Shaping a nanobody against a DUF5611 domain-containing protein

The surface that this nanobody covers on its target, a DUF5611 domain-containing protein from a Methanomassiliicoccales archaeon, spans one face of a helix, the polar loop leading into it, and neighbouring strands.

Target sequence: MMEYDIKRGHFKNIESDGLKDMLTEFFGGYQEDGDTLIANYGAMIEMRVKVLSKSSLVVETKTDTNVSDDVAMDTIRKFNKFLESATGLNSKQRRDRLSKKAKEGKL

Starting nanobody: QVQLQESGGGLVEAGGSLRLSCLGSGLTSTILINGWFRQAPGKEREFVASIFRSSGSTNYADSVKGRFTISRDNAKNTVYLQMSSLKPEDTAVYYCAGRTVPLGAVWGQGTQVTVSS

The predicted pose of the binder on its target:
Amino acid sequence: MMEYDIKRGHFKNIESDGLKDMLTEFFGGYQEDGDTLIANYGAMIEMRVKVLSKSSLVVETKTDTNVSDDVAMDTIRKFNKFLESATGLNSKQRRDRLSKKAKEGKL
Amino acid sequence: QVQLQESGGGLVEAGGSLRLSCLGSGLTSTILINGWFRQAPGKEREFVASIFRSSGSTNYADSVKGRFTISRDNAKNTVYLQMSSLKPEDTAVYYCAGRTVPLGAVWGQGTQVTVSS
């Protein structure tokens, strides 16, 4: 389970049907389980995503590592693009925030 | 949580060999691609080698092709960089990396390799 910050001003992109629309755009669809949305794509055999707050998104994934090289690369690319769209933060910005939280004991 | 720890660095004479190891712990089963990068003083971090977890396919920077070999031992959860015919320009801090879906890229702390002339 990973908690991702949502950049200030970007919650509007995922509120209401925004997150559902993104899951459809990036992964081809979703299922609902209460307040959690579920998708799969490529090596990511299950992704569970939930809006925790206006500033935080929680994601849990199950990954199949026994995939072709093209599937591995495409899955990584799609997930990173999805998270950038949903949070407003690129891959480096997300890593930097996680590293800062780990050093401060906030993870 | 994925953690990577490098070892095997040190001082070696030009023309010599070293084997770097990268031990993974935690959720390393989520890593799809492993790699090695290096950073010399005053320079940007540069790609050295990569290996796909499932197929074992490898890629190398032109500067190390034919001299370095990346490999992975799944049973030991360890990635290796075998370095041969070392040159002073190979002197750098070497970083192990992994690409995962939830975290993007994961990095180790680095191990120093110094090649003397």

Residues are numbered sequentially along each chain, without an antibody numbering scheme. All structures and binding effects here are computed rather than measured, and may be mistaken.

At the start, the binder's CDR1 sets Leu32 against target Thr63, Thr65, Ala72 and Ile76, and Ile33 against Met73 and Ile76. In CDR2, Phe52 lies on the target helix and Arg53 on the loop, while Ser54, Ser55 and Ser57 make hydrogen bonds. In CDR3, Arg99 meets target Ile76, Val101 rests on Met44 and Phe79, and Pro102 and Leu103 reach the target's first strand. Each candidate makes swaps in the baseline, the best binder design so far.

Candidate 1. The variant with Ile31→Leu, Pro102→Ile and Ala105→Gln is predicted to bind the target less well. Ile102 keeps the backbone hydrogen bond to target Tyr4 and adds packing against Met2, Val59, Glu60 and Thr61, while binder positions 31 and 105 stay peripheral. Elsewhere, binder Val101 gains target Thr75, and binder Ile33 loses Met73. The added contacts do not explain the decline, and no single swap can be blamed. The starting design remains the baseline.

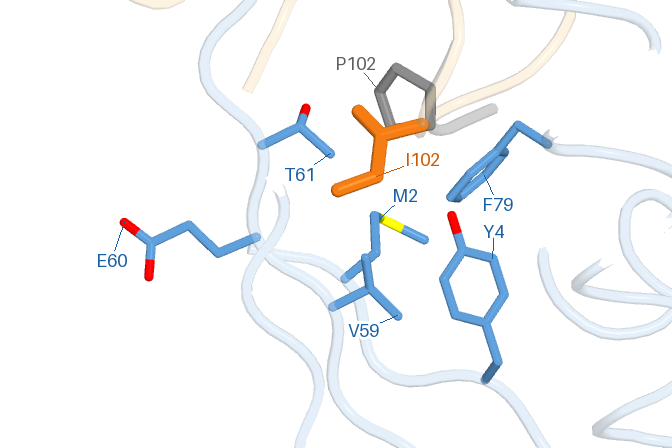
Pro102→Ile is shown with the old side chain in gray, the new one in orange, and target residues including Met2, Tyr4, Val59 and Thr61 in blue. Only one of the repeated predictions is pictured each time, with dashes for its possible hydrogen bonds; the text follows the consensus of the predictions, so the two can differ.

Candidate 2. If the binder acquires Leu103→Trp, the complex is expected to be less stable. Leu103 lies against target Met2, a good match of flexible, nonpolar side chains. The variant cannot be placed reliably on the target, so its contacts are unknown. The larger, rigid indole may be hard to accommodate in this version of CDR3, and the swap is set aside.

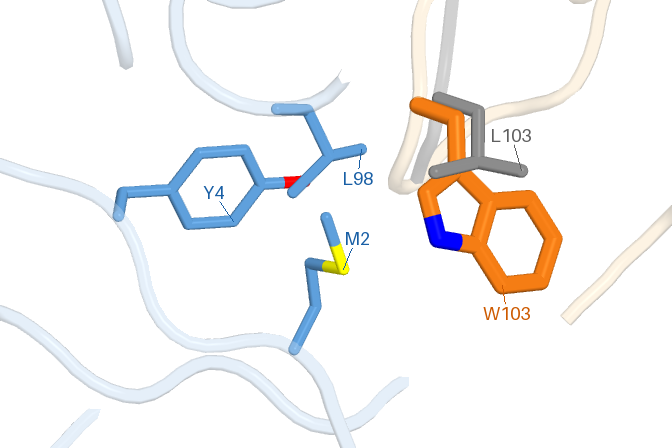
Leu103→Trp is shown with target Met2, Tyr4 and Leu98.

Candidate 3. Ser54→Ala with Ser55→Asn makes the binder far inferior to the baseline in predicted binding. The serines hydrogen-bond to target Asn66 and Asp69, respectively, and no dependable arrangement emerges without them. Alanine has no hydroxyl and asparagine holds its donor farther out, so together they may upset this polar patch. Both serines stay.

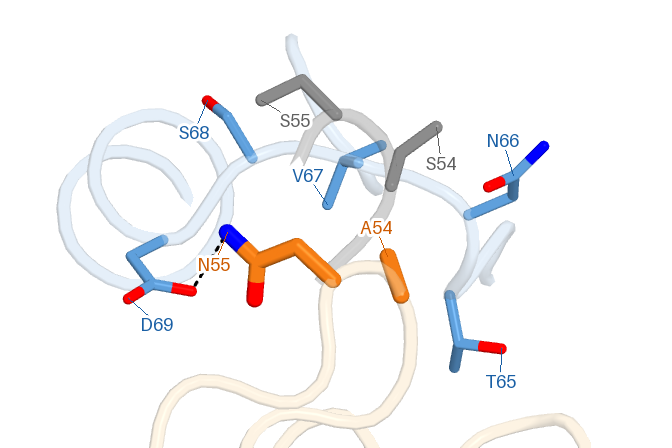
Ser54→Ala and Ser55→Asn appear beside the target stretch from Thr65 to Asp69.

Candidate 4. Ser29→Asp with Ile31→Leu pushes predicted binding downward. Both original residues only graze target Thr65, and the variant's position is uncertain, so the contacts offer no explanation. Leu31 also appears in candidate 1, which casts some suspicion on it, but it is not tested alone in either case. The baseline stands.

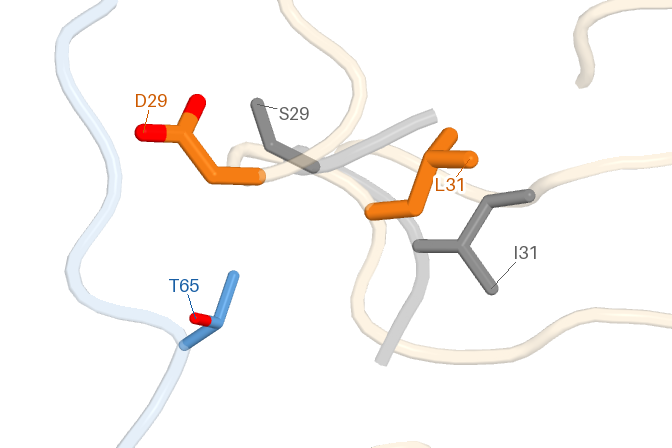
Ser29→Asp and Ile31→Leu are drawn with target Thr65.

Candidate 5. Introducing Leu32→Phe, Ser55→Thr and Arg99→Leu is expected to leave a weaker binder. Phe32 keeps the leucine's partners and adds target Ala43 and Val67, and Thr55 still hydrogen-bonds to target Asp69. Leu99, however, scarcely reaches target Ile76, on which the longer arginine rests. Binder Arg53 also loses its packing against Thr65, while binder Val101 gains Thr63. The losses may outweigh the additions, though the swaps cannot be judged separately. None is kept.

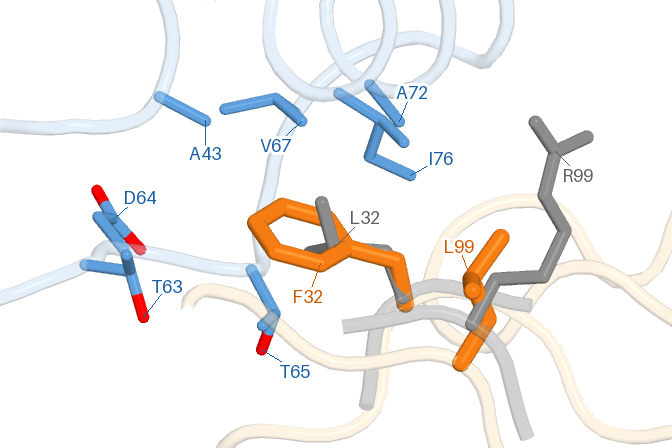
Leu32→Phe and Arg99→Leu are shown among target residues including Ala43, Thr65, Val67 and Ile76.

Candidate 6. Arg53→Glu with Leu103→Trp is a large loss for predicted binding. In the baseline these positions touch target Thr65 and Met2, respectively, but the variant has no trustworthy placement. Since the tryptophan alone costs less, the glutamate probably adds harm, perhaps by bringing negative charge into a loop that faces target Asp69. The pair is dropped.

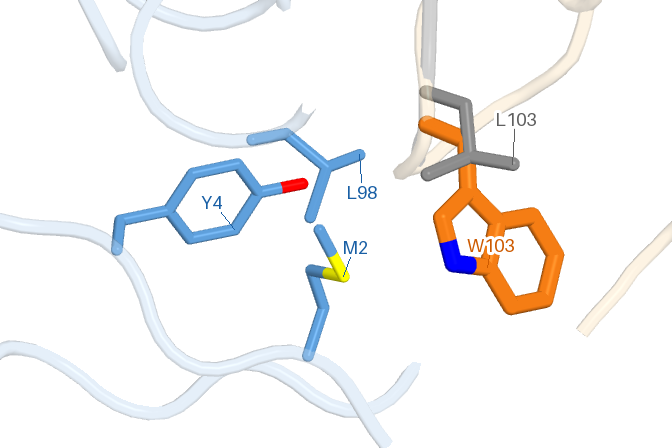
Leu103→Trp appears beside target Met2, Tyr4 and Leu98.

Candidate 7. The variant with Phe52→Lys and Ser54→Arg is predicted to bind far worse. Phe52 covers target Asp69, Ala72 and Met73, and Ser54 sits against target Asn66. Where the replacements would lie is unresolved. Lysine plausibly suits the helix less well than a flat ring, and arginine may crowd the target loop. Either could be responsible, and neither is retained.

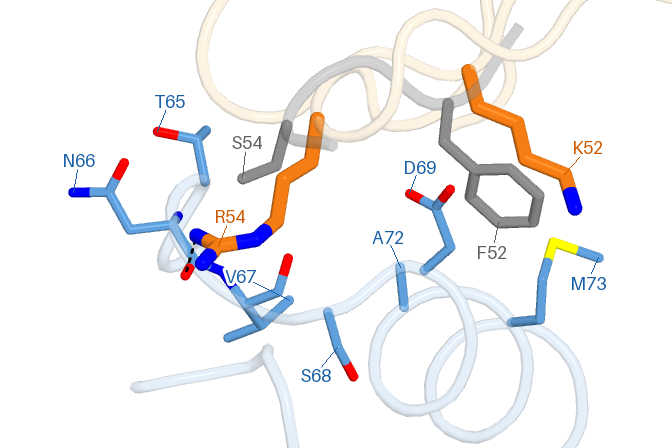
Phe52→Lys and Ser54→Arg are shown with target residues including Asn66, Asp69, Ala72 and Met73.

Candidate 8. With Ser29→Gly, the modelled complex is about as stable as before. Serine and glycine alike only brush target Thr65, which suggests that the hydroxyl contributes little at this edge of the interface. The baseline keeps Ser29.

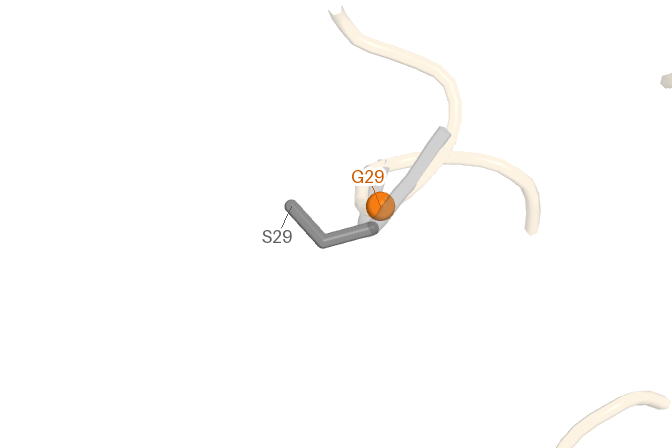
Ser29→Gly is shown with no target residue near enough to draw.

Candidate 9. Phe52→Tyr puts the binder roughly on par with the baseline in predicted binding. Tyrosine still lies against target Asp69 and Ala72, although the packing against Met73 lapses. An aromatic ring on this part of the helix seems sufficient, with no net benefit from an added hydroxyl. Phe52 stays.

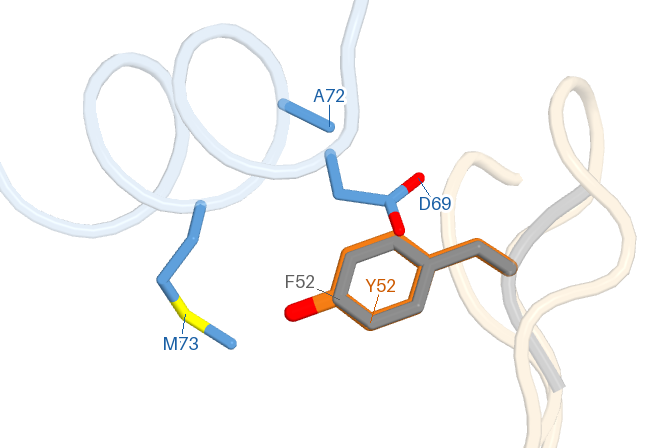
Phe52→Tyr is drawn with target Asp69, Ala72 and Met73.

Candidate 10. Together, Thr30→Ser, Pro102→Leu and Leu103→Trp push predicted binding upward. Leu102 preserves the backbone hydrogen bond to target Tyr4 and adds nonpolar packing against Met1, Met2, Tyr4 and Val59. Trp103 only skims target Met2, and Ser30 gives up a faint contact with target Thr63. Leu102 is a plausible source of the gain, since the tryptophan alone is unfavorable, but the swaps may depend on one another. All three enter the new baseline.

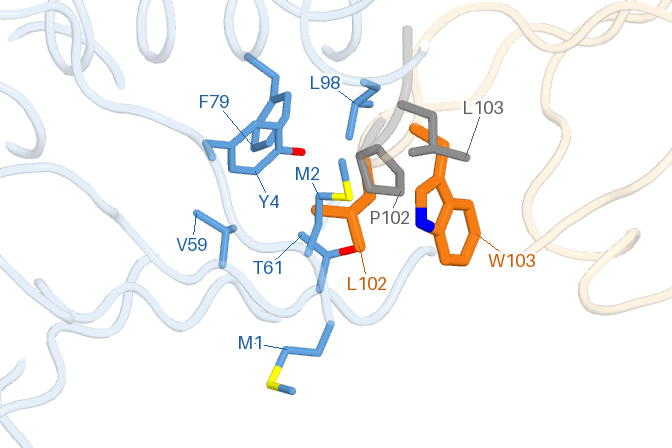
Pro102→Leu and Leu103→Trp appear with target residues including Met1, Met2, Tyr4 and Val59.

Candidate 11. The swap Leu102→Tyr is expected to leave a much weaker binder. Leucine fits among target Met1, Met2, Tyr4 and Val59, whereas the tyrosine variant finds no convincing position. This patch probably has too little room for a long, rigid ring with a polar tip. Leu102 is retained.

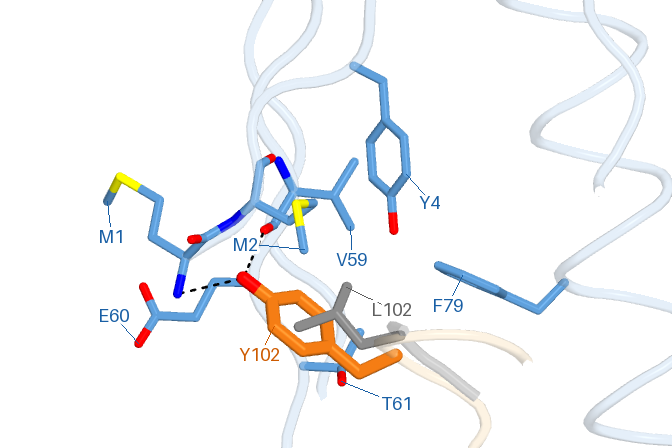
Leu102→Tyr is shown with target residues including Met2, Tyr4, Val59 and Thr61.

Candidate 12. The combination of Phe52→Leu, Ser55→Arg and Leu102→Ile is a large loss for computed binding. It removes the ring lying on target Asp69 and Met73, replaces a hydroxyl bonded to Asp69, and reshapes the side chain beside target Tyr4. No reliable complex emerges to separate these effects. Arginine could pair with aspartate in principle, but may be too long for this spot. The baseline is unchanged.

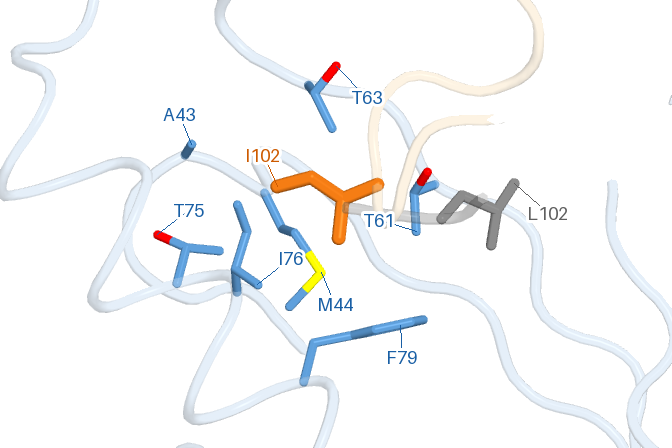
Leu102→Ile is drawn with target residues including Met44, Thr61, Ile76 and Phe79.

Candidate 13. The variant with Ser29→Gly and Ser57→Asn is predicted to bind better. Gly29 remains at the fringe near target Thr65, Asn57 takes over the hydrogen bond to target Asp69, and binder Val101 gains contact with Thr75. Because the glycine alone is neutral in an earlier baseline, asparagine is the likelier contributor, perhaps because its amide reaches the carboxylate more comfortably. Both swaps are carried forward.

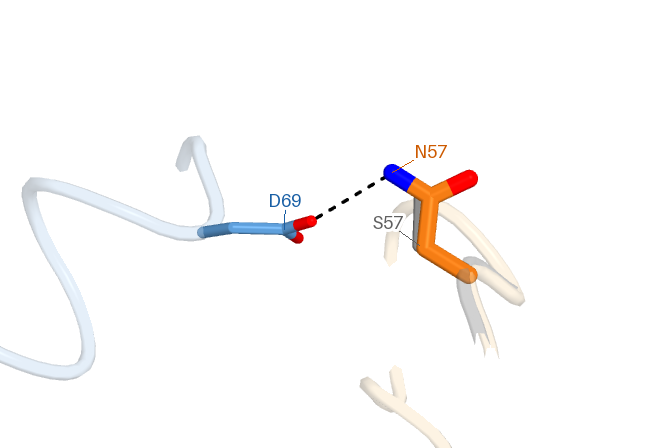
Ser57→Asn is shown with target Asp69.

Candidate 14. Once the binder acquires Ser54→Gly, the complex is expected to be more stable. The serine's hydrogen bond to target Asn66 gives way to one between the backbones of Gly54 and target Thr65. Binder Phe52 regains packing on Ala72, while binder Val101 loses Thr75. Lacking a side chain, glycine probably lets CDR2 turn closer to the target loop, a freedom that the alanine and arginine tried here would not offer. This variant becomes the baseline.

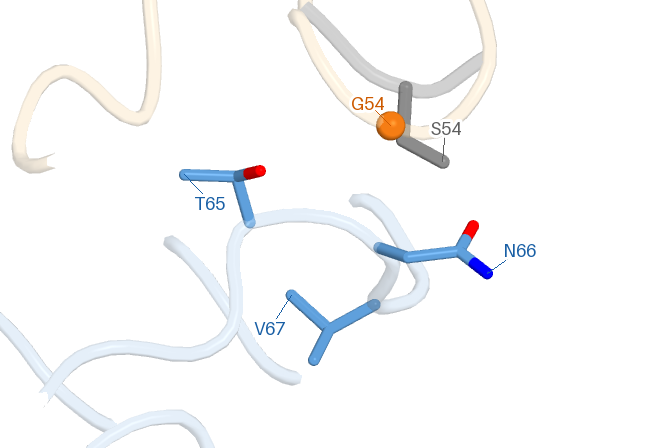
Ser54→Gly appears beside target Thr65, Asn66 and Val67.

Candidate 15. Arg53→Ser leaves the binder about level with the baseline in predicted binding. Arginine leans on target Thr65, which the shorter serine hardly reaches. Neither that packing nor the positive charge appears essential, so any harm from glutamate in candidate 6 more likely comes from what it introduces than from what it removes. Arg53 stays.

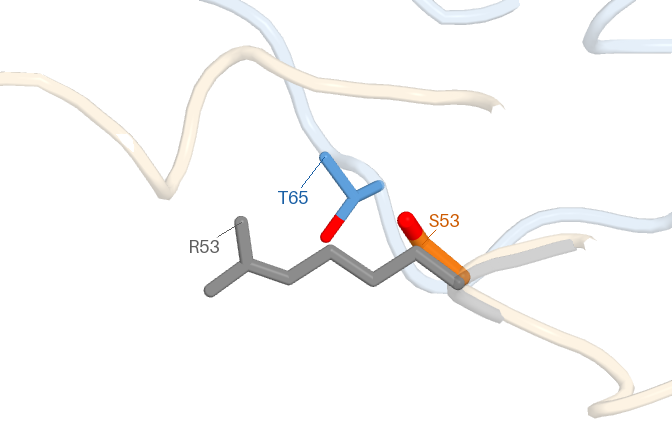
Arg53→Ser is drawn with target Thr65.

Candidate 16. Arg99→Phe moves predicted binding downward. The ring makes only glancing contact with target Ile76, and binder Val101 loses its packing against Met44. Leucine at position 99 also fails to hold Ile76, which suggests that arginine's reach and flexibility matter more here than hydrophobicity. The baseline keeps Arg99.

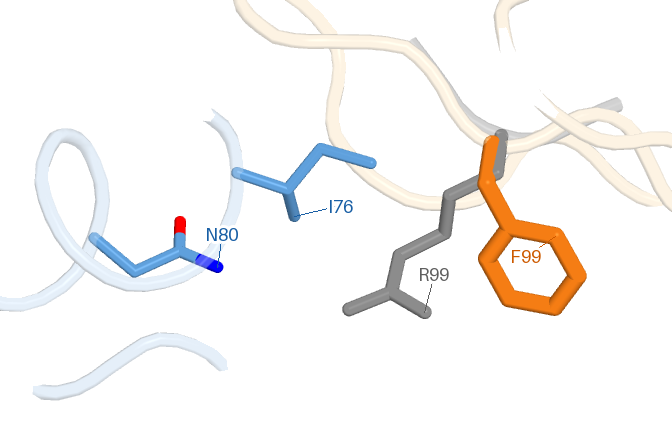
Arg99→Phe is shown with target Ile76 and Asn80.

Candidate 17. Introducing Leu32→Glu is expected to give a far weaker binder. Leu32 nestles among target Ala43, Thr63, Thr65, Ala72 and Ile76, and the variant cannot be positioned with any certainty. A carboxylate there would probably shed its water without finding a positive partner. The swap is discarded.

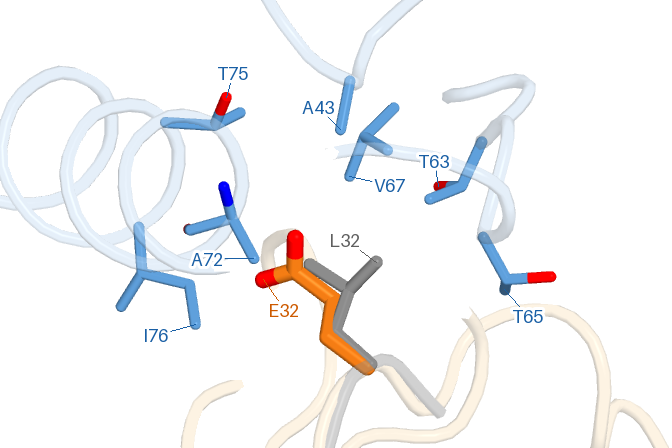
Leu32→Glu is overlaid on the baseline's pose, with target residues including Ala43, Thr63, Ala72 and Ile76.

The best design overall is candidate 14, which is predicted to bind far better than the starting nanobody. It carries Ser29→Gly, Thr30→Ser, Ser54→Gly, Ser57→Asn, Pro102→Leu and Leu103→Trp.

Final nanobody: QVQLQESGGGLVEAGGSLRLSCLGSGLTGSILINGWFRQAPGKEREFVASIFRGSGNTNYADSVKGRFTISRDNAKNTVYLQMSSLKPEDTAVYYCAGRTVLWGAVWGQGTQVTVSS

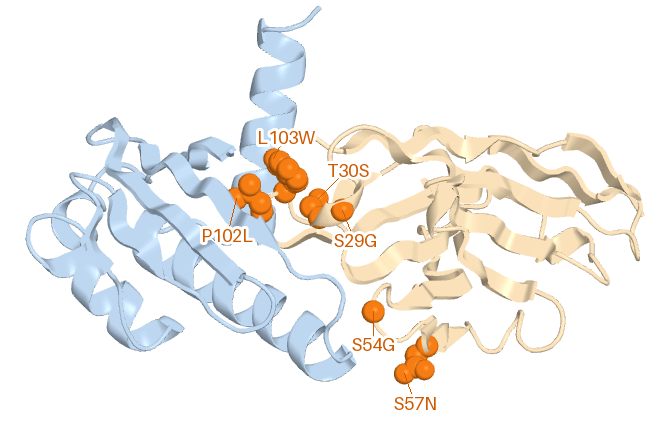
The final complex is shown with the target in pale blue, the binder in pale orange, and side chains that differ from the start as orange spheres.

Against this target, the predictions favor well-fitted nonpolar side chains on the helix and strands. Binder position 32 suits leucine where the target's loop meets its helix, and position 52 suits an aromatic ring, either phenylalanine or tyrosine. In CDR3, Val101 covers target Met44 and Phe79, and the long Arg99 reaches Ile76. Leucine at 102 combines packing around target Met2 and Val59 with a backbone hydrogen bond to Tyr4. Trp103 is supported only in the company of Leu102 and Ser30.

Along the polar part of the site, the predictions favor small, uncharged residues: Gly54 for a backbone bond to target Thr65, and Ser55 and Asn57 as partners for target Asp69. Binder position 29 accepts serine or glycine, and position 53 arginine or serine. The clearest things to avoid are glutamate at 32, tyrosine at 102 and phenylalanine at 99. Combined swaps also argue, less directly, against long cationic side chains at 52, 54 and 55 and an acid at 53. Added contacts alone do not ensure better predicted binding, so each side chain must be judged by how it fits with the rest of the interface.